# Shaping a nanobody against NolU

The target is the nodulation protein NolU from Bradyrhizobium, possibly a single domain of it.

Target sequence: MSDAGNCTTPPTAAKGPLPLLHPSRIASALDRRLTLETARRLQNCPRLHDRLAAQIQPFLTQQDLWPLPDTADFIAMPADLEHIARRAGAVWHAASLRLVVTGKAASSLVGMIGETAFTFGLRHAAAAIAPAQSLDPSDLAEAIERDGFACLGAWLAIEPKPRRDAVLLRLTPVQAGYTRLFSLNHPAAARAVMDIVMAEEDVS

Starting nanobody: QVQLVESGGGLVQPGGRLRLSCAASGFTFSSYNMQWYRQSPGTERELVAAISSDGGTTDYGDSVKGRFTISRDNAKTTVYLEMNSLKPEDTATYYCSASLDARTYWGRGTQVTVSS

The two are predicted to dock like this:
């Protein structure tokens, strides 16, 4: 019982890629009622590694995400996937961003997608794909998230499977589902938007 | 007036099958991509299946791929979800959705319960 309380081992000392998965992947496989905090603690516990892997394996195998990619594949991919996706969605819907005219509506939208994505979309409005539509901030934010992750999906389609899987495993199941929509959203346009977003990621 | 009306839900045993239908009216159905989403209490709504406006492209959520099939009939303005090999975790309210760009319409949902 020498390791009974050693679930506080830093993630960099933990074996394998389990600590790198989004904690919602752990919760979805074990018990959807688990908090993300509890799921994160479980995935970071080296003592539980083999048992946790055995529990999630059938779930991920069904989704064609098993075996897990090596840690190197996770590290090679960008760290902040939500930030990338929201910028892409904001560019895609930038014509609609211009219709967000009241301070309250703009503040509400910024609270949902972030100020960086909002200003990025406006800065690249000439590249907008979707026509302008007047929508409530929550509906527009939902469209931005959905179509932003769809754009991410177009970028992932040309990646080797281990790198693509590493990205998908760092997303919630909801977000990963949105990446499936890229083929319906004009894949060439989605790739063009991703080129814009990824070019700016290297500059700053 | 836009309407999306789901039907075909119900109680089914594990391993069973169901076919959901979504009758659409009030918009140019053939211009819209169609989706099925589902939601269980206490969870976020998740994508189940999607089909392009002309029916030529489909995709599925990871947990249902290989078991569910989406199809559409533009002449009948109806989208379908064929569900096979049903599991208890498929229990949810299933929603039909139509999207064109940022515009999205939602149905009221139909309940599917997979239990012995």
């Amino acid at each position: 019982m020498s390791d009974a309380g050693n679930c506080t081992t830093p993630p960099t000392a933990a074996k394998g890629p389990l600590p790198l998965l989004h904690p919602s992947r752990i919760a979805s496989a074990l018990d959807r009622r688990l908090t993300l905090e509890t799921a994160r603690r479980l995935q970071n516990c080296p003592r539980l590694h083999d048992r946790l892997a055995a529990q999630i394996q059938p779930f991920l195998t069904q989704q064609d995400l098993w075996p897990l990619p090596d840690t190197a594949d996770f590290i090679a991919m960008p760290a902040d996937l939500e930030h990338i996706a929201r910028r892409a969605g904001a560019v895609w819907h930038a014509a609609s961003l211009r219709l967000v005219v009241t301070g309250k509506a703009a503040s509400s939208l910024v609270g949902m997608i972030g100020e960086t994505a909002f200003t990025f979309g406006l800065r690249h409005a000439a590249a907008a794909i979707a026509p302008a539509q007047s929508l409530d901030p929550s509906d527009l934010a939902e469209a931005i998230e959905r179509d932003g992750f769809a754009c991410l999906g177009a970028w992932l389609a040309i990646e080797p499977k281990p790198r693509r899987d590493a990205v998908l495993l760092r997303l919630t199941p909801v977000q990963a589902g949105y990446t499936r929509l890229f083929s319906l959203n004009h894949p060439a346009a989605a790739r063009a938007v991703m080129d814009i977003v990824m070019a700016e990621e290297d500059v700053s | 007036q836009v309407q999306l009306v789901e039907s075909g839900g119900g109680l089914v045993q594990p391993g069973g099958r169901l076919r959901l239908s979504c009758a659409a009216s009030g918009f140019t159905f053939s211009s819209y991509n169609m989706q099925w989403y589902r939601q269980s209490p206490g969870t976020e709504r998740e994508l189940v299946a999607a089909i392009s406006s002309d029916g030529g492209t489909t995709d599925y959520g990871d947990s249902v791929k290989g078991r569910f099939t989406i199809s559409r009939d533009n002449a009948k303005t109806t989208v379908y979800l064929e569900m096979n090999s049903l599991k208890p975790e498929d229990t949810a309210t299933y929603y039909c959705s139509a999207s064109l760009d940022a515009r999205t319409y939602w149905g009221r949902g139909t309940q599917v319960t997979v239990s012995s």

Residues are numbered sequentially along each chain, without an antibody numbering scheme. All structures and binding changes here are computational predictions, not observations.

In the starting design, the binder's Asn33, Ala50 and Ser52 gather around target Leu184. Framework residues Tyr37 and Leu47 lie along the same helical stretch, and Asp62 forms a salt bridge with target Arg180. CDR3 residues 101 to 104 meet the target's Ala130–Gln133 loop and helical Arg146.

Each variant is compared with the template, the best design so far.

## S52T + D101E

Problem: Binder Ser52 rests on target Leu184. Binder Asp101 lies against target Ala130 and Pro131, with a backbone hydrogen bond to Arg146. What happens when each gains a carbon?

Solution: The pair is predicted to destabilize the complex severely. No reliable pose emerges, so even these conservative changes may disturb the fit.

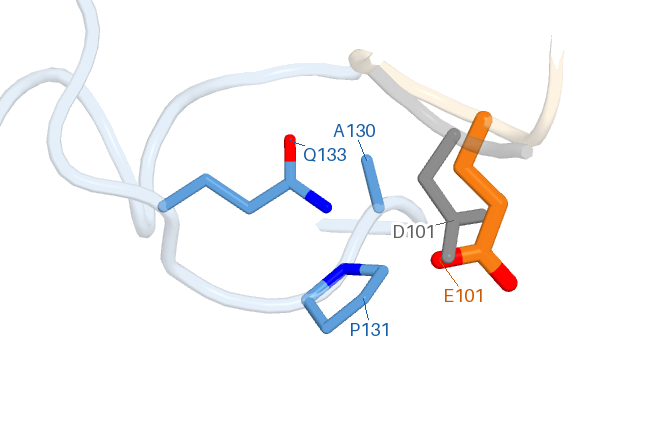
D101E near target Ala130, Pro131 and Gln133, with the old side chain gray, the new one orange and target residues blue. Dashes in these pictures mark polar contacts in a single prediction; the text follows the consensus of the predictions, so the two can differ.

## D101P + R103G

Problem: Binder Asp101 and Arg103 make backbone hydrogen bonds with target Arg146 and Gln133, respectively. How do proline and glycine compare?

Solution: The modelled interface deteriorates sharply, leaving the nanobody's placement uncertain. Proline restricts the backbone and glycine loosens it, so either might reshape CDR3.

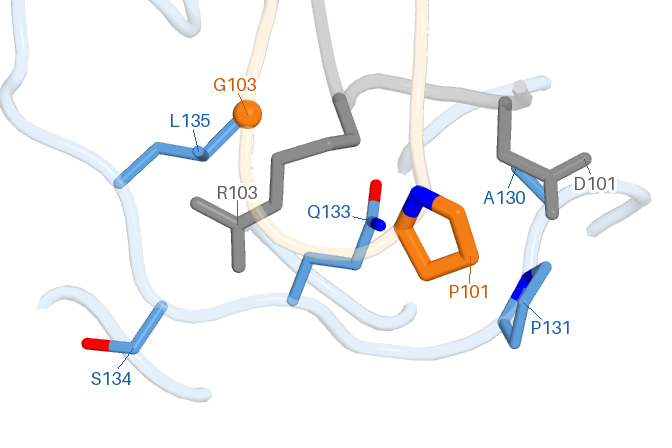
D101P + R103G overlaid on the template's pose, near target Pro131, Gln133 and Leu135.

## A50L + D59R

Problem: In CDR2, Ala50 touches target Leu184 and Asp59 touches target Arg180. What follows from a larger side chain and a reversed charge?

Solution: These changes are predicted to impair binding greatly, and no dependable pose remains. Leucine may crowd Leu184, or the new arginine may repel Arg180.

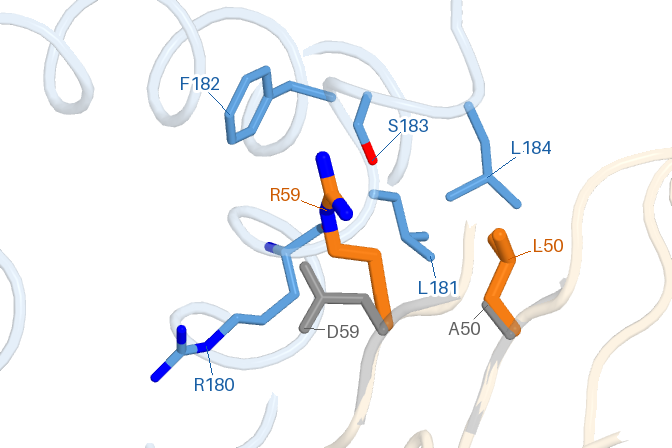
A50L + D59R overlaid on the template's pose, near target Arg180 and Leu184.

## A50V + R103G

Problem: Binder Ala50, against target Leu184, becomes valine, while Arg103, backbone-bonded to target Gln133, becomes glycine. How does the complex respond?

Solution: A large loss of binding is predicted, without a settled pose. Crowding at 50 and a looser CDR3 are both possible causes.

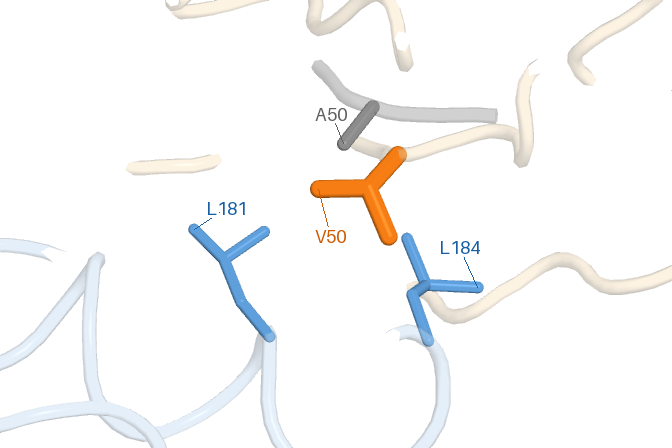
A50V beside target Leu181 and Leu184.

## G56K + L100K

Problem: Gly56 in CDR2 has no lasting target contact, and Leu100 in CDR3 only grazes target Gln133. What do two lysines do?

Solution: They are predicted to boost binding, and this variant becomes the template. Lys56 still has no stable partner, Lys100 still only grazes Gln133, and binder Lys87 loses a hydrogen bond to target Gln62. The contacts do not explain the gain.

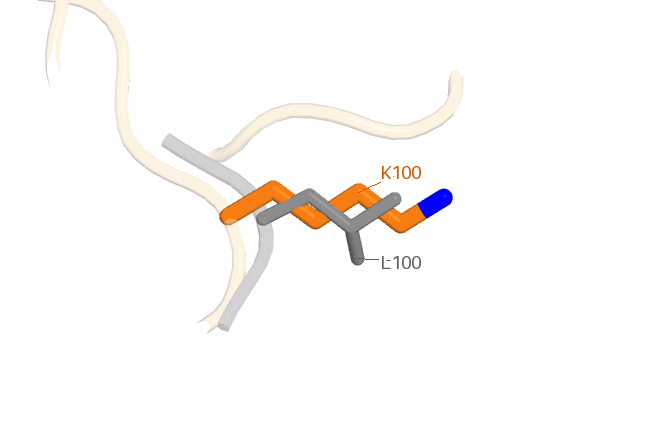
L100K, with no target residue close enough to be drawn.

## S52Y + D101F

Problem: Binder Ser52 now just brushes target Leu184, and Asp101 still meets target Ala130, Pro131 and Arg146. What is the effect of aromatic rings here?

Solution: The modelled interface deteriorates badly, and its arrangement becomes uncertain. At least one ring may be too bulky for its site.

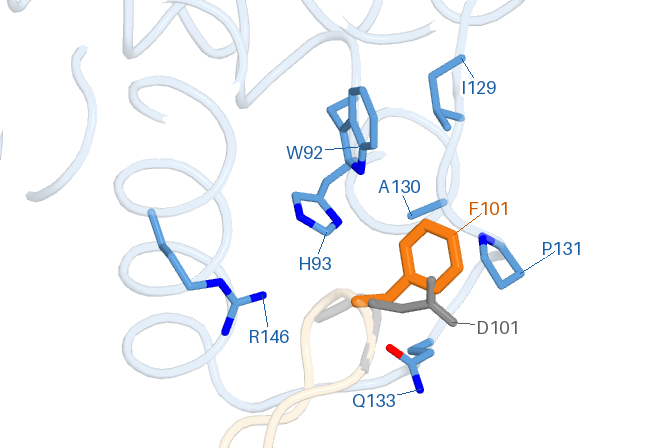
D101F overlaid on the template's pose, near target Ala130, Pro131 and Arg146.

## A102P + T104S

Problem: In CDR3, Ala102 makes a backbone hydrogen bond with target Gln133, and Thr104 hydrogen-bonds to target Arg146. How do proline and serine fare?

Solution: The changes are predicted to diminish binding drastically, with no trustworthy pose. Serine keeps a hydroxyl, whereas proline removes a backbone NH, making it the likelier, though unproven, cause.

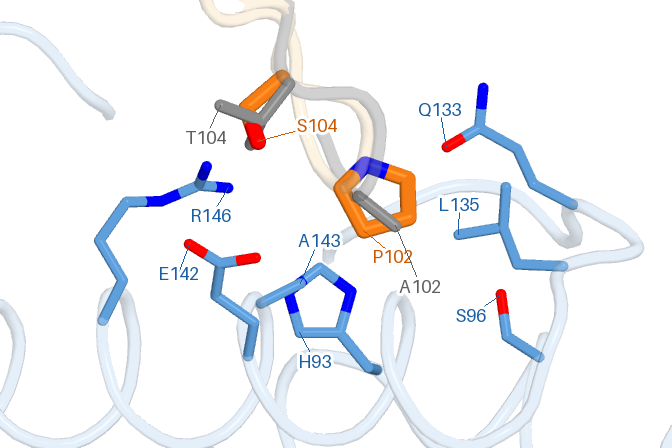
A102P + T104S overlaid on the template's pose, near target Gln133, Leu135 and Arg146.

## D101P + A102T

Problem: Binder Asp101 and Ala102 tie CDR3 to target Arg146 and Gln133 through backbone hydrogen bonds. What if they become proline and threonine?

Solution: This variant is predicted to destabilize the complex strongly, and its position is unresolved. Both new residues restrict backbone shape, which may misalign those bonds.

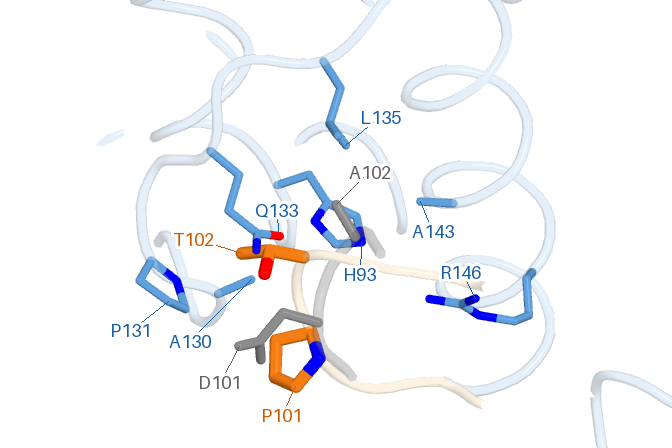
D101P + A102T overlaid on the template's pose, near target Pro131, Gln133 and Arg146.

## S52A + R103Q

Problem: Binder Ser52 brushes target Leu184, and Arg103 now only skims target Gln133, Leu135 and Arg146. What comes of removing a hydroxyl and a charge?

Solution: The pair is predicted to impair binding, so the template stands. Ala52 sits more firmly on Leu184, and Gln103 skims the same residues as arginine. These contacts leave the decline unexplained.

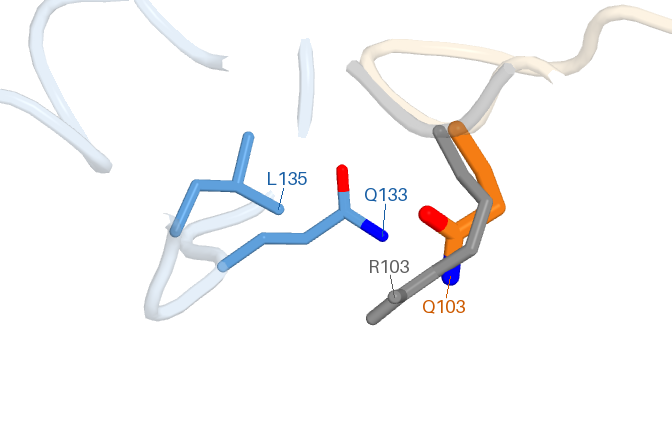
R103Q beside target Gln133 and Leu135.

## S99T + R103Y

Problem: In CDR3, Ser99 makes slight contact with target Arg146, as Arg103 does with target Gln133, Leu135 and Arg146. How do threonine and tyrosine compare?

Solution: The modelled interface improves, and both changes enter the template. Thr99 settles against Arg146, and Tyr103 lies on Gln133 and Leu135. The added methyl and broad ring probably firm up loose contacts, though their separate contributions are unknown.

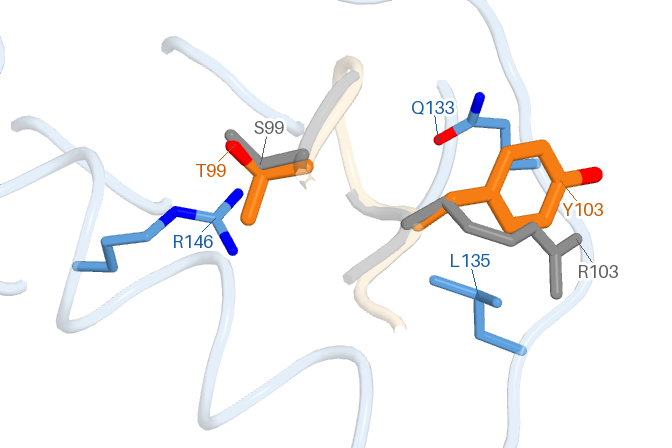
S99T + R103Y with target Gln133, Leu135 and Arg146.

## D101F + Y103K

Problem: Binder Asp101 meets target Ala130, Pro131 and Arg146, while Tyr103 covers target Gln133 and Leu135. What do phenylalanine and lysine do there?

Solution: They are predicted to diminish binding and are dropped. Phe101 keeps aspartate's contacts, but Lys103 scarcely reaches Gln133. Binder Ala102 also loses contact with target Leu135, and binder Tyr60 loses a backbone hydrogen bond to target Arg180. Reduced packing on Leu135 is a plausible cause. Since Phe101 fits here, Tyr52 becomes the stronger suspect in S52Y + D101F.

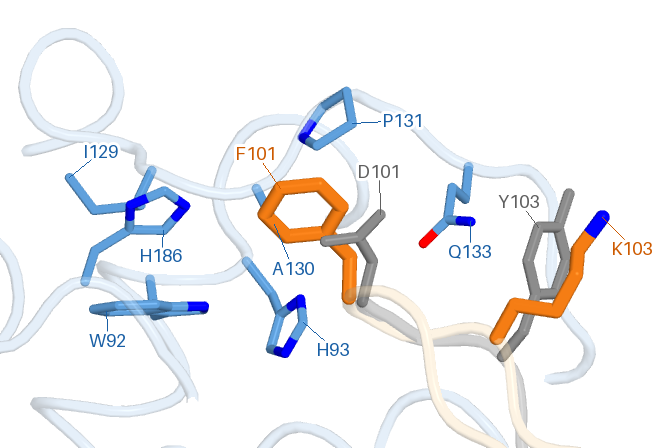
D101F + Y103K near target Ala130, Pro131 and Gln133.

## K56G + D59A

Problem: Binder Lys56 has no lasting target partner, while Asp59 rests on target Arg180 and now forms a salt bridge with it. What happens when both charges go?

Solution: The changes are predicted to stabilize the complex, giving a new template with Gly56 restored. Ala59 still rests on Arg180, although the salt bridge and Tyr60's backbone hydrogen bond disappear. The contacts do not account for the gain, but that salt bridge appears dispensable, perhaps because binder Asp62 also pairs with Arg180.

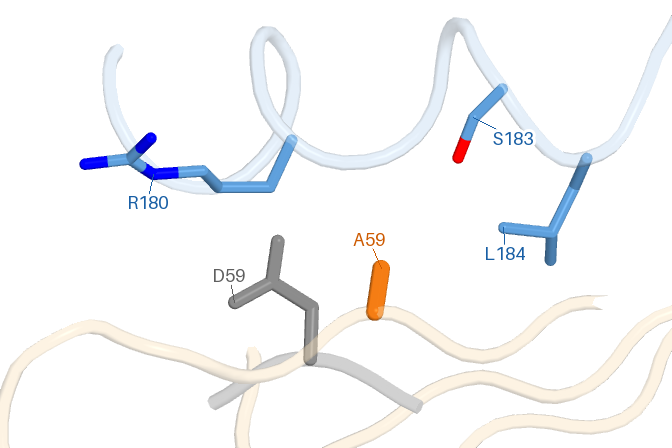
D59A beside target Arg180, Ser183 and Leu184.

## I51V + A102Y

Problem: Ile51 in CDR2 grazes target Leu184. Binder Ala102 is backbone-bonded to target Gln133 and touches Leu135. What follows when one shrinks and the other grows?

Solution: A steep fall in binding is predicted, with no credible pose. Tyrosine may overfill the space at 102, though Val51 could also contribute.

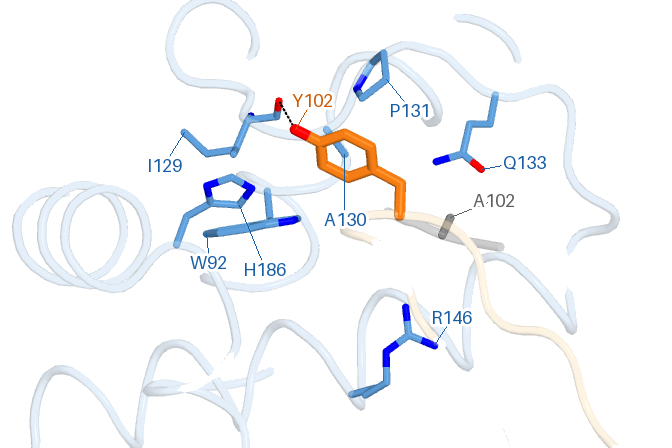
A102Y near target Pro131, Gln133 and Arg146.

## A59D + A102N

Problem: Binder Ala59 lies against target Arg180, and Ala102 against target Gln133 and Leu135. How do polar replacements behave?

Solution: The modelled interface deteriorates severely, and the placement is again unreliable. Earlier templates accommodated Asp59, so suspicion falls mainly on Asn102, which may fit poorly beside Leu135.

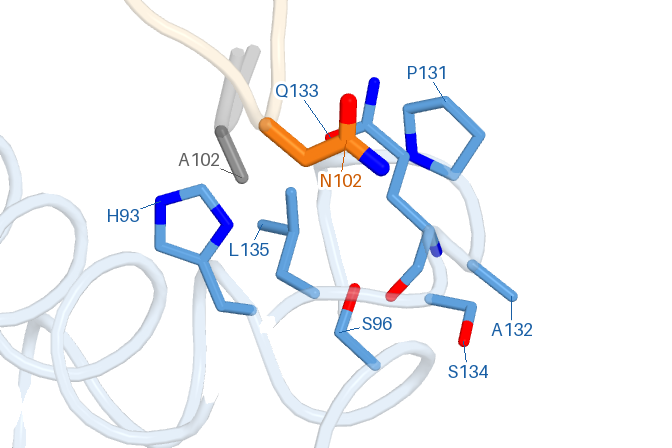
A102N overlaid on the template's pose, near target Gln133 and Leu135.

## N33M + T57G

Problem: Asn33 in CDR1 touches target Leu184 and now hydrogen-bonds to Asn185. Thr57 in CDR2 rests on target Ser183 and Leu184. What do methionine and glycine bring?

Solution: They are predicted to impair binding greatly. Met33 contacts Leu181 and Leu184 but lacks the hydrogen bond, and Gly57 hardly reaches Leu184. Binder Ala50 and Ala102 also lose their packing on target Leu184 and Leu135, respectively. The added hydrophobic contact apparently cannot offset these losses.

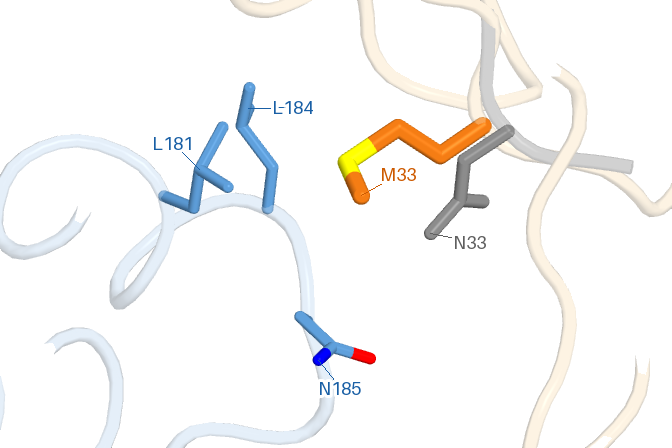
N33M beside target Leu181, Leu184 and Asn185.

## The resulting design

The best design is the K56G + D59A variant, which differs from the start by D59A + S99T + L100K + R103Y. It is predicted to bind far better than the start, with a confidently modelled interface.

Final sequence: QVQLVESGGGLVQPGGRLRLSCAASGFTFSSYNMQWYRQSPGTERELVAAISSDGGTTAYGDSVKGRFTISRDNAKTTVYLEMNSLKPEDTATYYCSATKDAYTYWGRGTQVTVSS

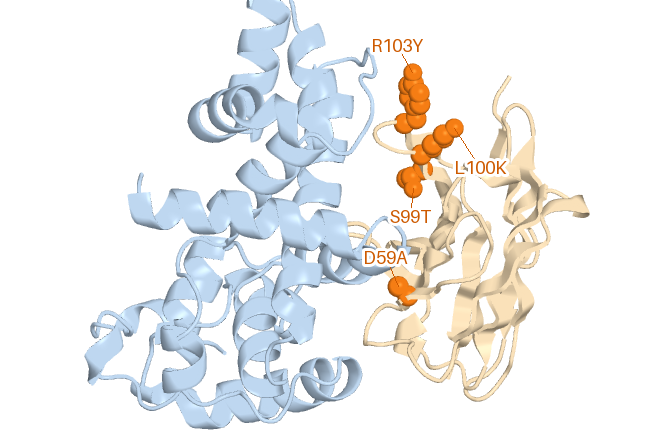
The whole final complex, with the target pale blue, the binder pale orange and side chains that differ from the start as orange spheres.

## What NolU wants from a binder

Changes came in pairs, so preferences at single positions are inferences.

Around target Leu184, the predictions favor compact binder residues: Ala50, Thr57 and Asn33, which also hydrogen-bonds to target Asn185. Framework Tyr37, Glu44 and Leu47 cover target Tyr178, Val174 and Leu181, although they were never varied. At target Arg180, a small neutral residue at binder 59 suffices alongside the Asp62 salt bridge.

In CDR3, the predictions favor preserving the backbone hydrogen bonds of Asp101 and Ala102, with threonines at 99 and 104 against target Arg146 and an aromatic ring at 103 over target Gln133 and Leu135. Lys100 is retained without an evident contact role.

They disfavor added bulk at binder 50 or 52, arginine at 59, proline at 101, glycine at 57 or 103, and replacing Ala102, since every variant that did so lost a reliable pose.